# Redesigning an antibody Fv against a PCRF domain-containing protein

The target was a PCRF domain-containing protein from Chloroflexota, or possibly one domain of it. The site lay on two helical stretches that mixed acidic and hydrophobic side chains.

Target sequence: MSSDDMLDQVQHYRSIVATYEQLRQEINKLLMKYGGGTENMPAEDLQRYRKLAHERDEIASEMRWLEQQLLDDDNEV

Starting Fv: VH: EVQLLESGGGLVQPGGSLRLTCATSGFTFSRYAMSWVRQAPGKGLEWVSSYGIAPGSTYYADSVKGRFTISRDNSKSTLSLHMNSLRAEDSALYFCAKSQQYSPLYQSLDSWGQGTLVTVSS VL: DIQMTQSPSTLSASVGDRVTITCRASQSISNSLAWYQQKPGKAPKLLIYTASKLQSGVPSRFSGSGSGTEFTLTISSLQPDDFATYYCQHGYFYTFTFGQGTKVEIK

A model of the two together, with the target as the first chain:
């Protein structure tokens, strides 16, 4: 793998981490609106919370996949 | 010199099946999400399906869920669309397209193939 | 589910005209919007991404603006090569929604 490919992979990973943090921030904002939990959420906001949580979990899966690709490249050196 | 070349289109009967293939070159295929977008004659663009970066990251428009299966082969740099239970409304020019951005929050398609024509007719 | 509505559906213009096409989203999409140009028998070509960023190789007479729910594509001085159909598009988590298109025709 070339050094250009490695830099691009790191940039990709950083972009995914930023996306993950954006989703975490949106989830936290929604939770804080209702006292830090979901038990008092109206149905619309509970539905939005579930969607955001699913998306966060999807991006976390992508993040773990990209982390493994970067670690495998380091171990080959 | 990104290149996307679709193939596998043709004439099929309703209920039939086709496999479309998109051969790619000029970029690191495994790093980019890939999409199928279709256009019926005289109509606008309609997204069909996408494959993200991680294995199993597949997405489908409601109109094709359960009938179409998207796959990618990173070792061959190819994207595929297996289409089953075809209907007349699936008749369209099918484009393969490459995502521009890494982040899934801001997605556009910066490279497109020429398309392969699918016609579903009795 | 987010819907994208373009206006107008068709517009007639002369070379040299300033042309503006509008795209409205059914809910806020921040700046996650792109514009494409398509000529008959050809694949779409990306013009603008993230609402306002010009794709490499696209003439500077094209510009995009807007955020939230209302976006515009502007051609500052229409050229003969610009007669085409234009689409807006929102993309999120590998799913895409296109506007219905705006055909720009010669007057």
């Amino acid at each position: 793998m070339s050094s250009d490919d490695m830099l691009d992979q790191v940039q990709h990973y950083r972009s995914i981490v930023a996306t993950y943090e954006q989703l975490r921030q949106e989830i936290n904002k929604l939770l804080m609106k209702y006292g830090g939990g979901t038990e008092n959420m109206p149905a619309e906001d509970l539905q939005r919370y579930r969607k955001l949580a699913h998306e966060r979990d999807e991006i976390a899966s992508e993040m773990r996949w990209l982390e493994q690709q970067l670690l495998d490249d380091d171990n080959e050196v | 010199e990104v290149q996307l070349l679709e193939s596998g289109g043709g004439l099929v009967q309703p209920g039939g099946s086709l496999r479309l293939t998109c051969a790619t070159s000029g970029f690191t295929f495994s790093r980019y999400a890939m999409s199928w977008v279709r256009q019926a004659p005289g109509k606008g663009l309609e997204w069909v399906s996408s494959y993200g970066i991680a294995p199993g990251s597949t997405y489908y428009a409601d109109s094709v869920k359960g009938r179409f299966t998207i796959s990618r082969d990173n070792s061959k740099s190819t994207l595929s669309l297996h289409m089953n239970s075809l209907r007349a409304e699936d008749s369209a020019l099918y484009f393969c397209a490459k995502s521009q951005q890494y982040s899934p929050l801001y997605q556009s398609l910066d490279s497109w193939g020429q398309g392969t024509l699918v016609t579903v007719s009795s | 589910d987010i819907q994208m509505t373009q206006s107008p559906s068709t517009l007639s213009a002369s070379v040299g005209d300033r042309v503006t096409i509008t795209c409205r989203a059914s809910q806020s999409i921040s700046n996650s919007l792109a514009w494409y140009q398509q000529k008959p028998g050809k694949a779409p070509k990306l013009l603008i991404y993230t609402a306002s960023k010009l794709q490499s190789g696209v003439p500077s007479r094209f510009s995009g603006s807007g955020s939230g729910t209302e976006f515009t594509l502007t051609i500052s001085s229409l050229q003969p090569d610009d007669f085409a159909t234009y689409y807006c598009q929102h993309g999120y988590f590998y799913t895409f929604t296109f506007g219905q298109g705006t055909k720009v025709e010669i007057k």

Every structure and outcome below reflects a computed view of the interface rather than an experiment. Each candidate was made from the template, the best design so far, and compared with it. Binder residues are marked heavy or light, and numbering is sequential along each chain.

## 1. Heavy I53P

Carrying heavy I53P, the binder was predicted to bind more weakly than the template. The CDR-H2 isoleucine had rested against target H12, and the proline variant could not be placed reliably. Proline probably lacked the reach for that contact.

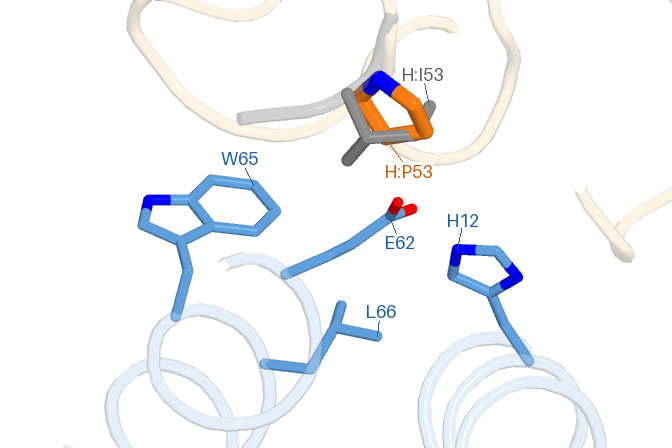
Heavy I53P, with the old side chain gray, the new one orange, and target H12, E62, W65 and L66 blue. Here and below, any dashes link polar atoms that lie close in one sampled model; the text follows the consensus of the predictions, so the two can differ.

## 2. Heavy R31S

In short, heavy R31S likely worsened binding. The CDR-H1 arginine had formed a salt bridge with target D8, hydrogen-bonded to the backbone of target D5 and touched target Q9. The candidate's pose was uncertain, but a short, neutral serine could hardly replace that network.

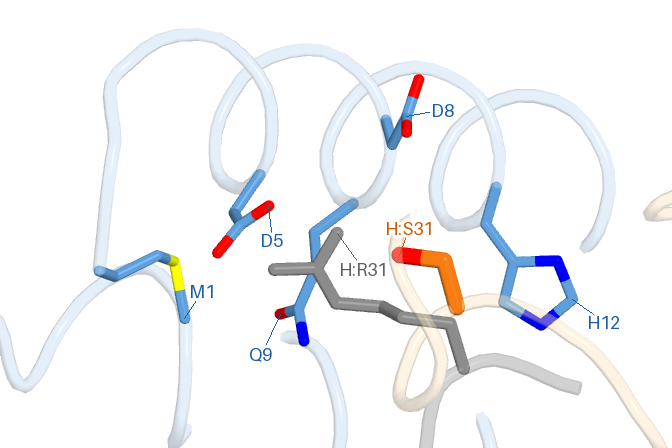
Heavy R31S near target D5, D8 and Q9.

## 3. Heavy Y102R

With heavy Y102R, predicted binding came out weaker. In CDR-H3, tyrosine had hydrogen-bonded to target D8 and lain against target H12. Arginine might have paired with the aspartate, yet no dependable pose emerged, suggesting that the ring mattered.

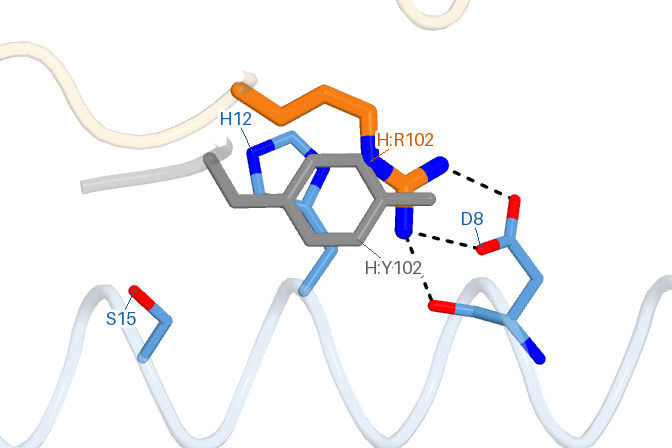
Heavy Y102R beside target D8, H12 and S15.

## 4. Heavy T28K

Carrying heavy T28K, the binder formed a stronger modelled interaction than the template. The CDR-H1 threonine had made no steady contact, whereas lysine formed a salt bridge with target D5, its length apparently bringing a positive charge within reach. This candidate became the template.

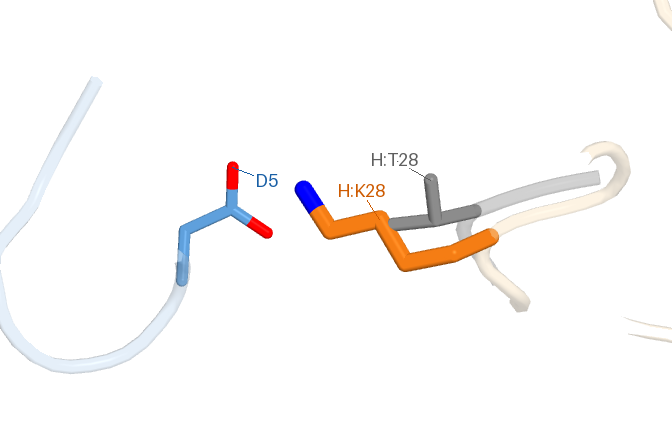
Heavy T28K and target D5.

## 5. Heavy S103D

The prediction for heavy S103D was far worse binding. The CDR-H3 serine had hydrogen-bonded to target T19, and the variant had no reliable pose. Aspartate lacks serine's hydroxyl donor, and its charge probably suited this acidic target poorly.

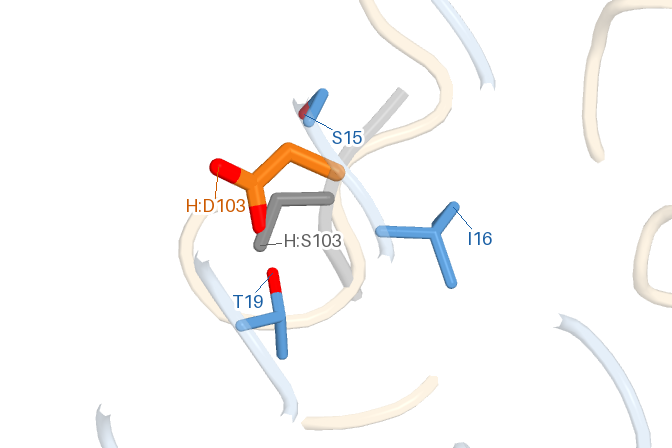
Heavy S103D laid onto the template's pose, with target S15, I16 and T19.

## 6. Light Y94L

With light Y94L, computed binding came out far weaker. The CDR-L3 tyrosine had both leaned on target E62 and hydrogen-bonded to it. Leucine's contacts were unresolved, but it has no polar group to offer a carboxylate, which may explain the loss.

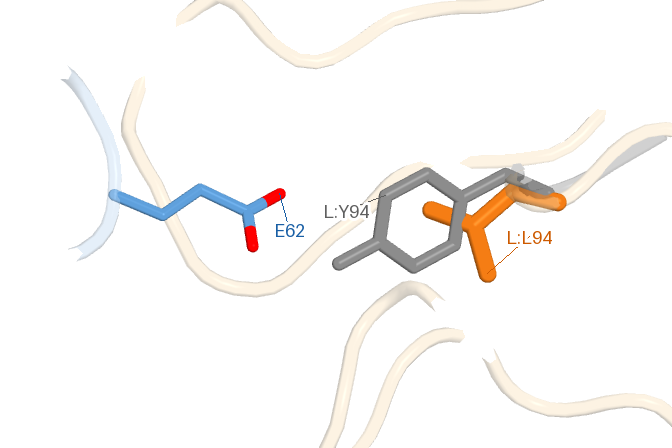
Light Y94L laid onto the template's pose, with target E62.

## 7. Light F93Y

Carrying light F93Y, the binder was expected to bind far more weakly. The CDR-L3 phenylalanine had nestled among target L23, E55 and I59. The variant could not be positioned confidently; plausibly, the added hydroxyl was costly to fit or bury in that largely nonpolar patch.

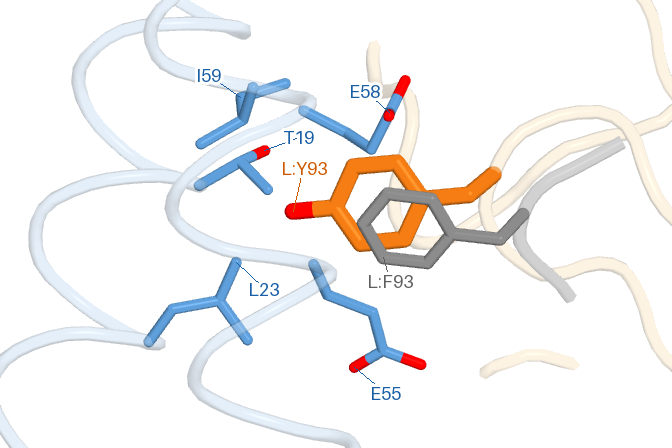
Light F93Y among target L23, E55, E58 and I59.

## 8. Heavy L105Y

In brief, heavy L105Y was predicted to worsen binding. The CDR-H3 leucine had lain against target T19 and Q22. Tyrosine gave no trustworthy pose, perhaps because its larger, rigid ring fitted that surface less well.

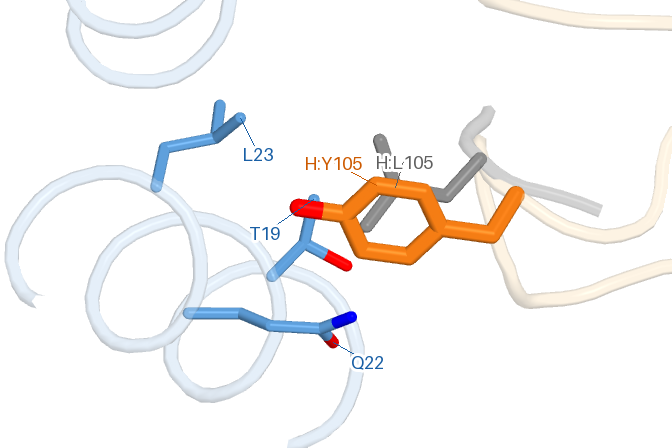
Heavy L105Y laid onto the template's pose, with target T19, Q22 and L23.

## 9. Heavy I53F

With heavy I53F, predicted binding came out stronger. In this template, isoleucine had touched target H12, E62 and L66, with a backbone hydrogen bond to target W65. Phenylalanine packed against all four and also target I16, so its broad ring probably filled the space between the helical stretches better. The backbone bond disappeared, as did one from heavy Y59 to target E58. The mutation was carried forward.

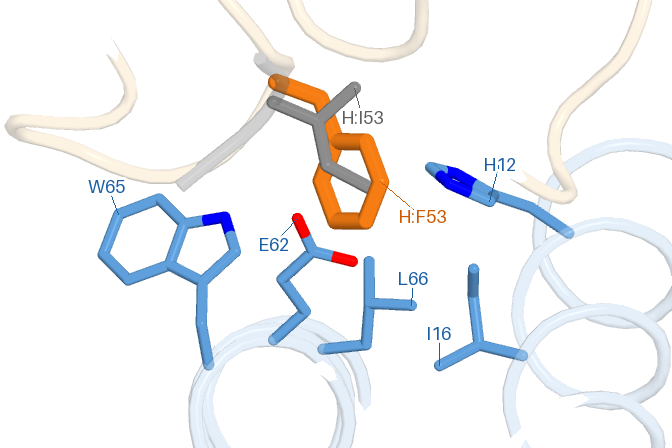
Heavy I53F among target H12, I16, E62, W65 and L66.

## 10. Heavy F53P

Carrying heavy F53P, the binder formed a far weaker modelled interaction. The ring that had spanned target H12, I16, E62, W65 and L66 was gone, and the pose became uncertain. The drop exceeded that for heavy I53P, perhaps because there was more packing to lose.

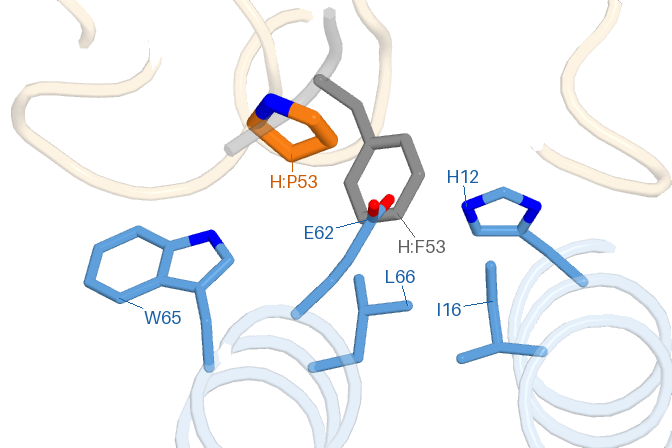
Heavy F53P with target H12, I16, E62, W65 and L66.

## 11. Heavy P104V

The computed verdict on heavy P104V was far worse binding. Proline had sat against target T19 and I59, while the valine variant could not be placed with confidence. Both residues are small and nonpolar, so proline's restraint on the CDR-H3 backbone may have made the difference.

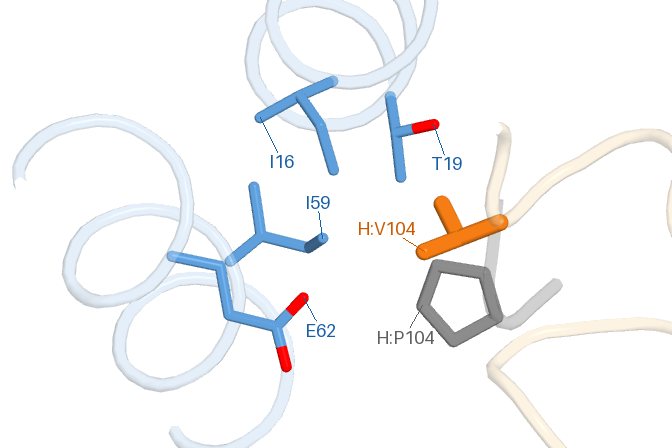
Heavy P104V near target I16, T19, I59 and E62.

## 12. Heavy K28I

With heavy K28I, modelled binding came out weaker. Lysine had only grazed target D5 in this template; isoleucine packed against it, and heavy Y59 regained its hydrogen bond to target E58. These contacts did not explain the decline, although losing a positive charge near an aspartate might.

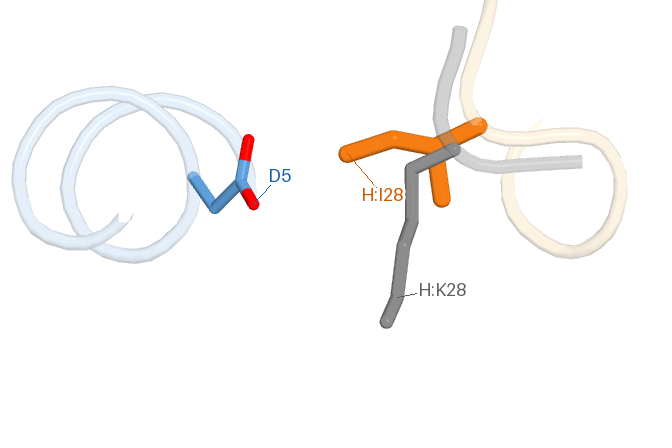
Heavy K28I and target D5.

## 13. Heavy A54M

Carrying heavy A54M, the binder roughly matched the template in predicted strength. The CDR-H2 alanine had touched only target W65, and methionine added target S61 and E62. Light F93 gained contact with target E58, but heavy R31 lost its hydrogen bond to the backbone of target D5. The changes may have cancelled, and alanine stayed.

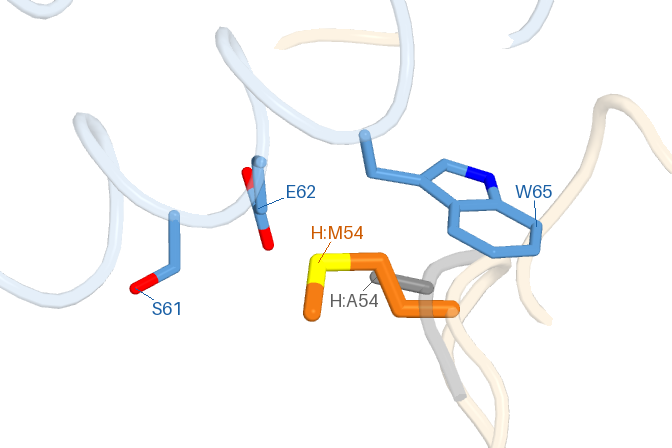
Heavy A54M beside target S61, E62 and W65.

## 14. Light Y92R

In short, light Y92R was predicted to improve binding. The CDR-L3 tyrosine had touched and hydrogen-bonded to target E55. Arginine made a salt bridge there, which apparently outweighed the like charge of nearby target K51. Elsewhere, heavy Y59 recovered its bond to target E58, and heavy P104 lost contact with target T19. This candidate became the template.

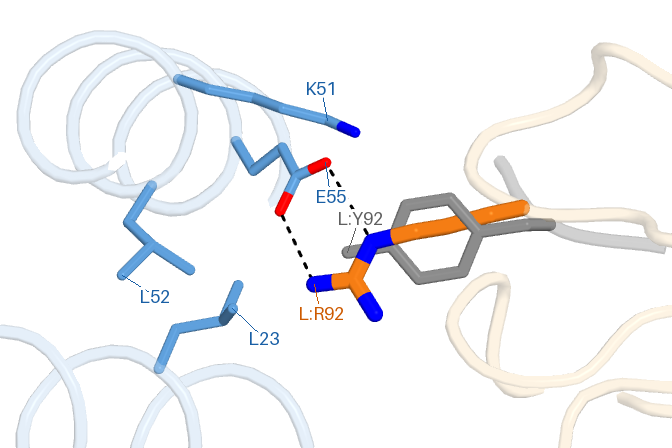
Light Y92R near target L23, K51, L52 and E55.

## 15. Heavy F53P

With heavy F53P in the new template, computed binding came out weaker. Proline kept contact with target E62 but gave up target H12, I16, W65 and L66, supporting the inference that this position needed bulk. Heavy P104 again touched target T19, while light Y94 no longer packed against target E62.

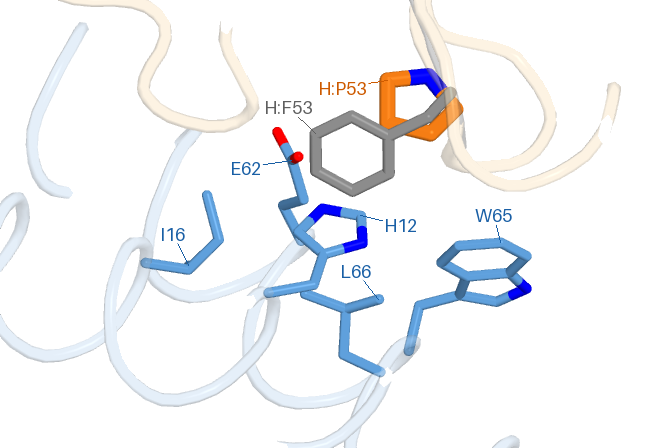
Heavy F53P beside target H12, I16, E62, W65 and L66.

## 16. Heavy L105K

Carrying heavy L105K, the binder was predicted to bind far more weakly. Leucine had covered target T19, Q22 and L23, and lysine left the pose in doubt. Together with the tyrosine result, this suggested a preference for a medium-sized nonpolar side chain.

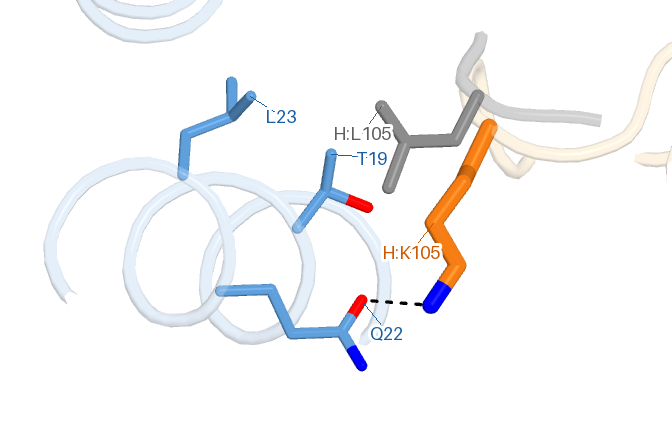
Heavy L105K with target T19, Q22 and L23.

## 17. Heavy P104V

The prediction for heavy P104V in this template was again far worse binding. Valine touched target T19 and I59, where proline had touched only the latter, and heavy S57 gained a hydrogen bond to target E62. However, the bonds from heavy Y102 to target D8 and from heavy S103 to target T19 were lost. Proline probably held the loop in a shape that served its neighbors.

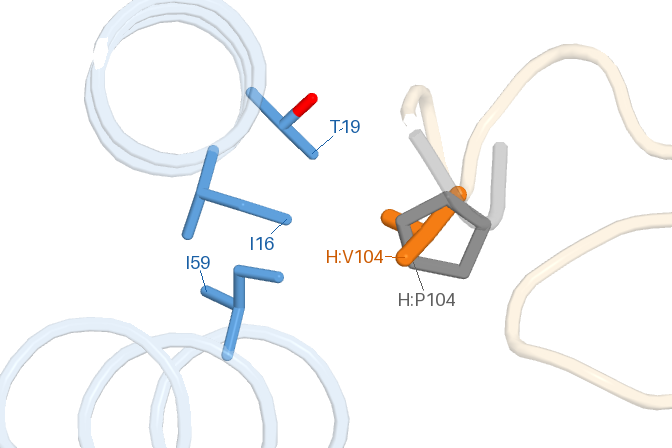
Heavy P104V near target I16, T19 and I59.

## The final design

The best design was heavy T28K + heavy I53F + light Y92R. It was predicted to bind far better than the starting Fv, with moderate confidence in the modelled interface.

Final Fv: VH: EVQLLESGGGLVQPGGSLRLTCATSGFKFSRYAMSWVRQAPGKGLEWVSSYGFAPGSTYYADSVKGRFTISRDNSKSTLSLHMNSLRAEDSALYFCAKSQQYSPLYQSLDSWGQGTLVTVSS VL: DIQMTQSPSTLSASVGDRVTITCRASQSISNSLAWYQQKPGKAPKLLIYTASKLQSGVPSRFSGSGSGTEFTLTISSLQPDDFATYYCQHGRFYTFTFGQGTKVEIK

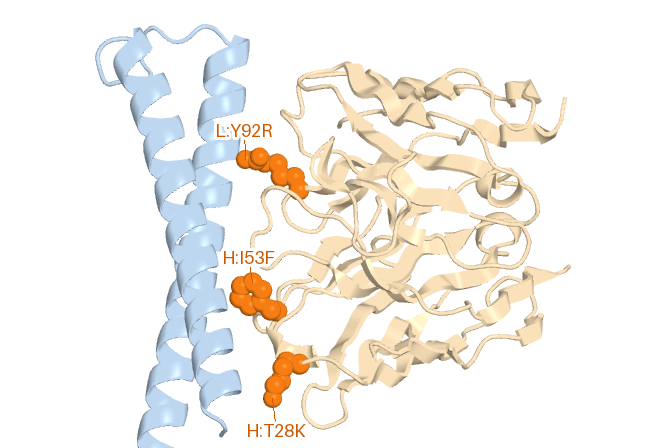
The final complex, with the target pale blue, the binder pale orange and the mutated side chains as orange spheres.

## What the target wants from a binder

The predictions favored positive side chains facing the target's acids: heavy K28 at target D5, heavy R31 at target D8 and light R92 at target E55. They favored phenylalanine at heavy 53, against target H12, I16, W65 and L66, and at light 93, against target L23 and I59. Hydroxyl-bearing residues were preferred at heavy Y102, heavy S103 and light Y94, bonding to target D8, T19 and E62 respectively. Heavy 104 did best as proline and heavy 105 as leucine.

The predictions argued against proline at heavy 53, valine at heavy 104, an acid at heavy 103, tyrosine at light 93, leucine at light 94, and removing the charge at heavy 28 or 31. Positive charge was no general remedy, since it lowered predicted binding at heavy 102 and 105. Nor was bulk, which brought no predicted gain at heavy 54 and a loss at heavy 105.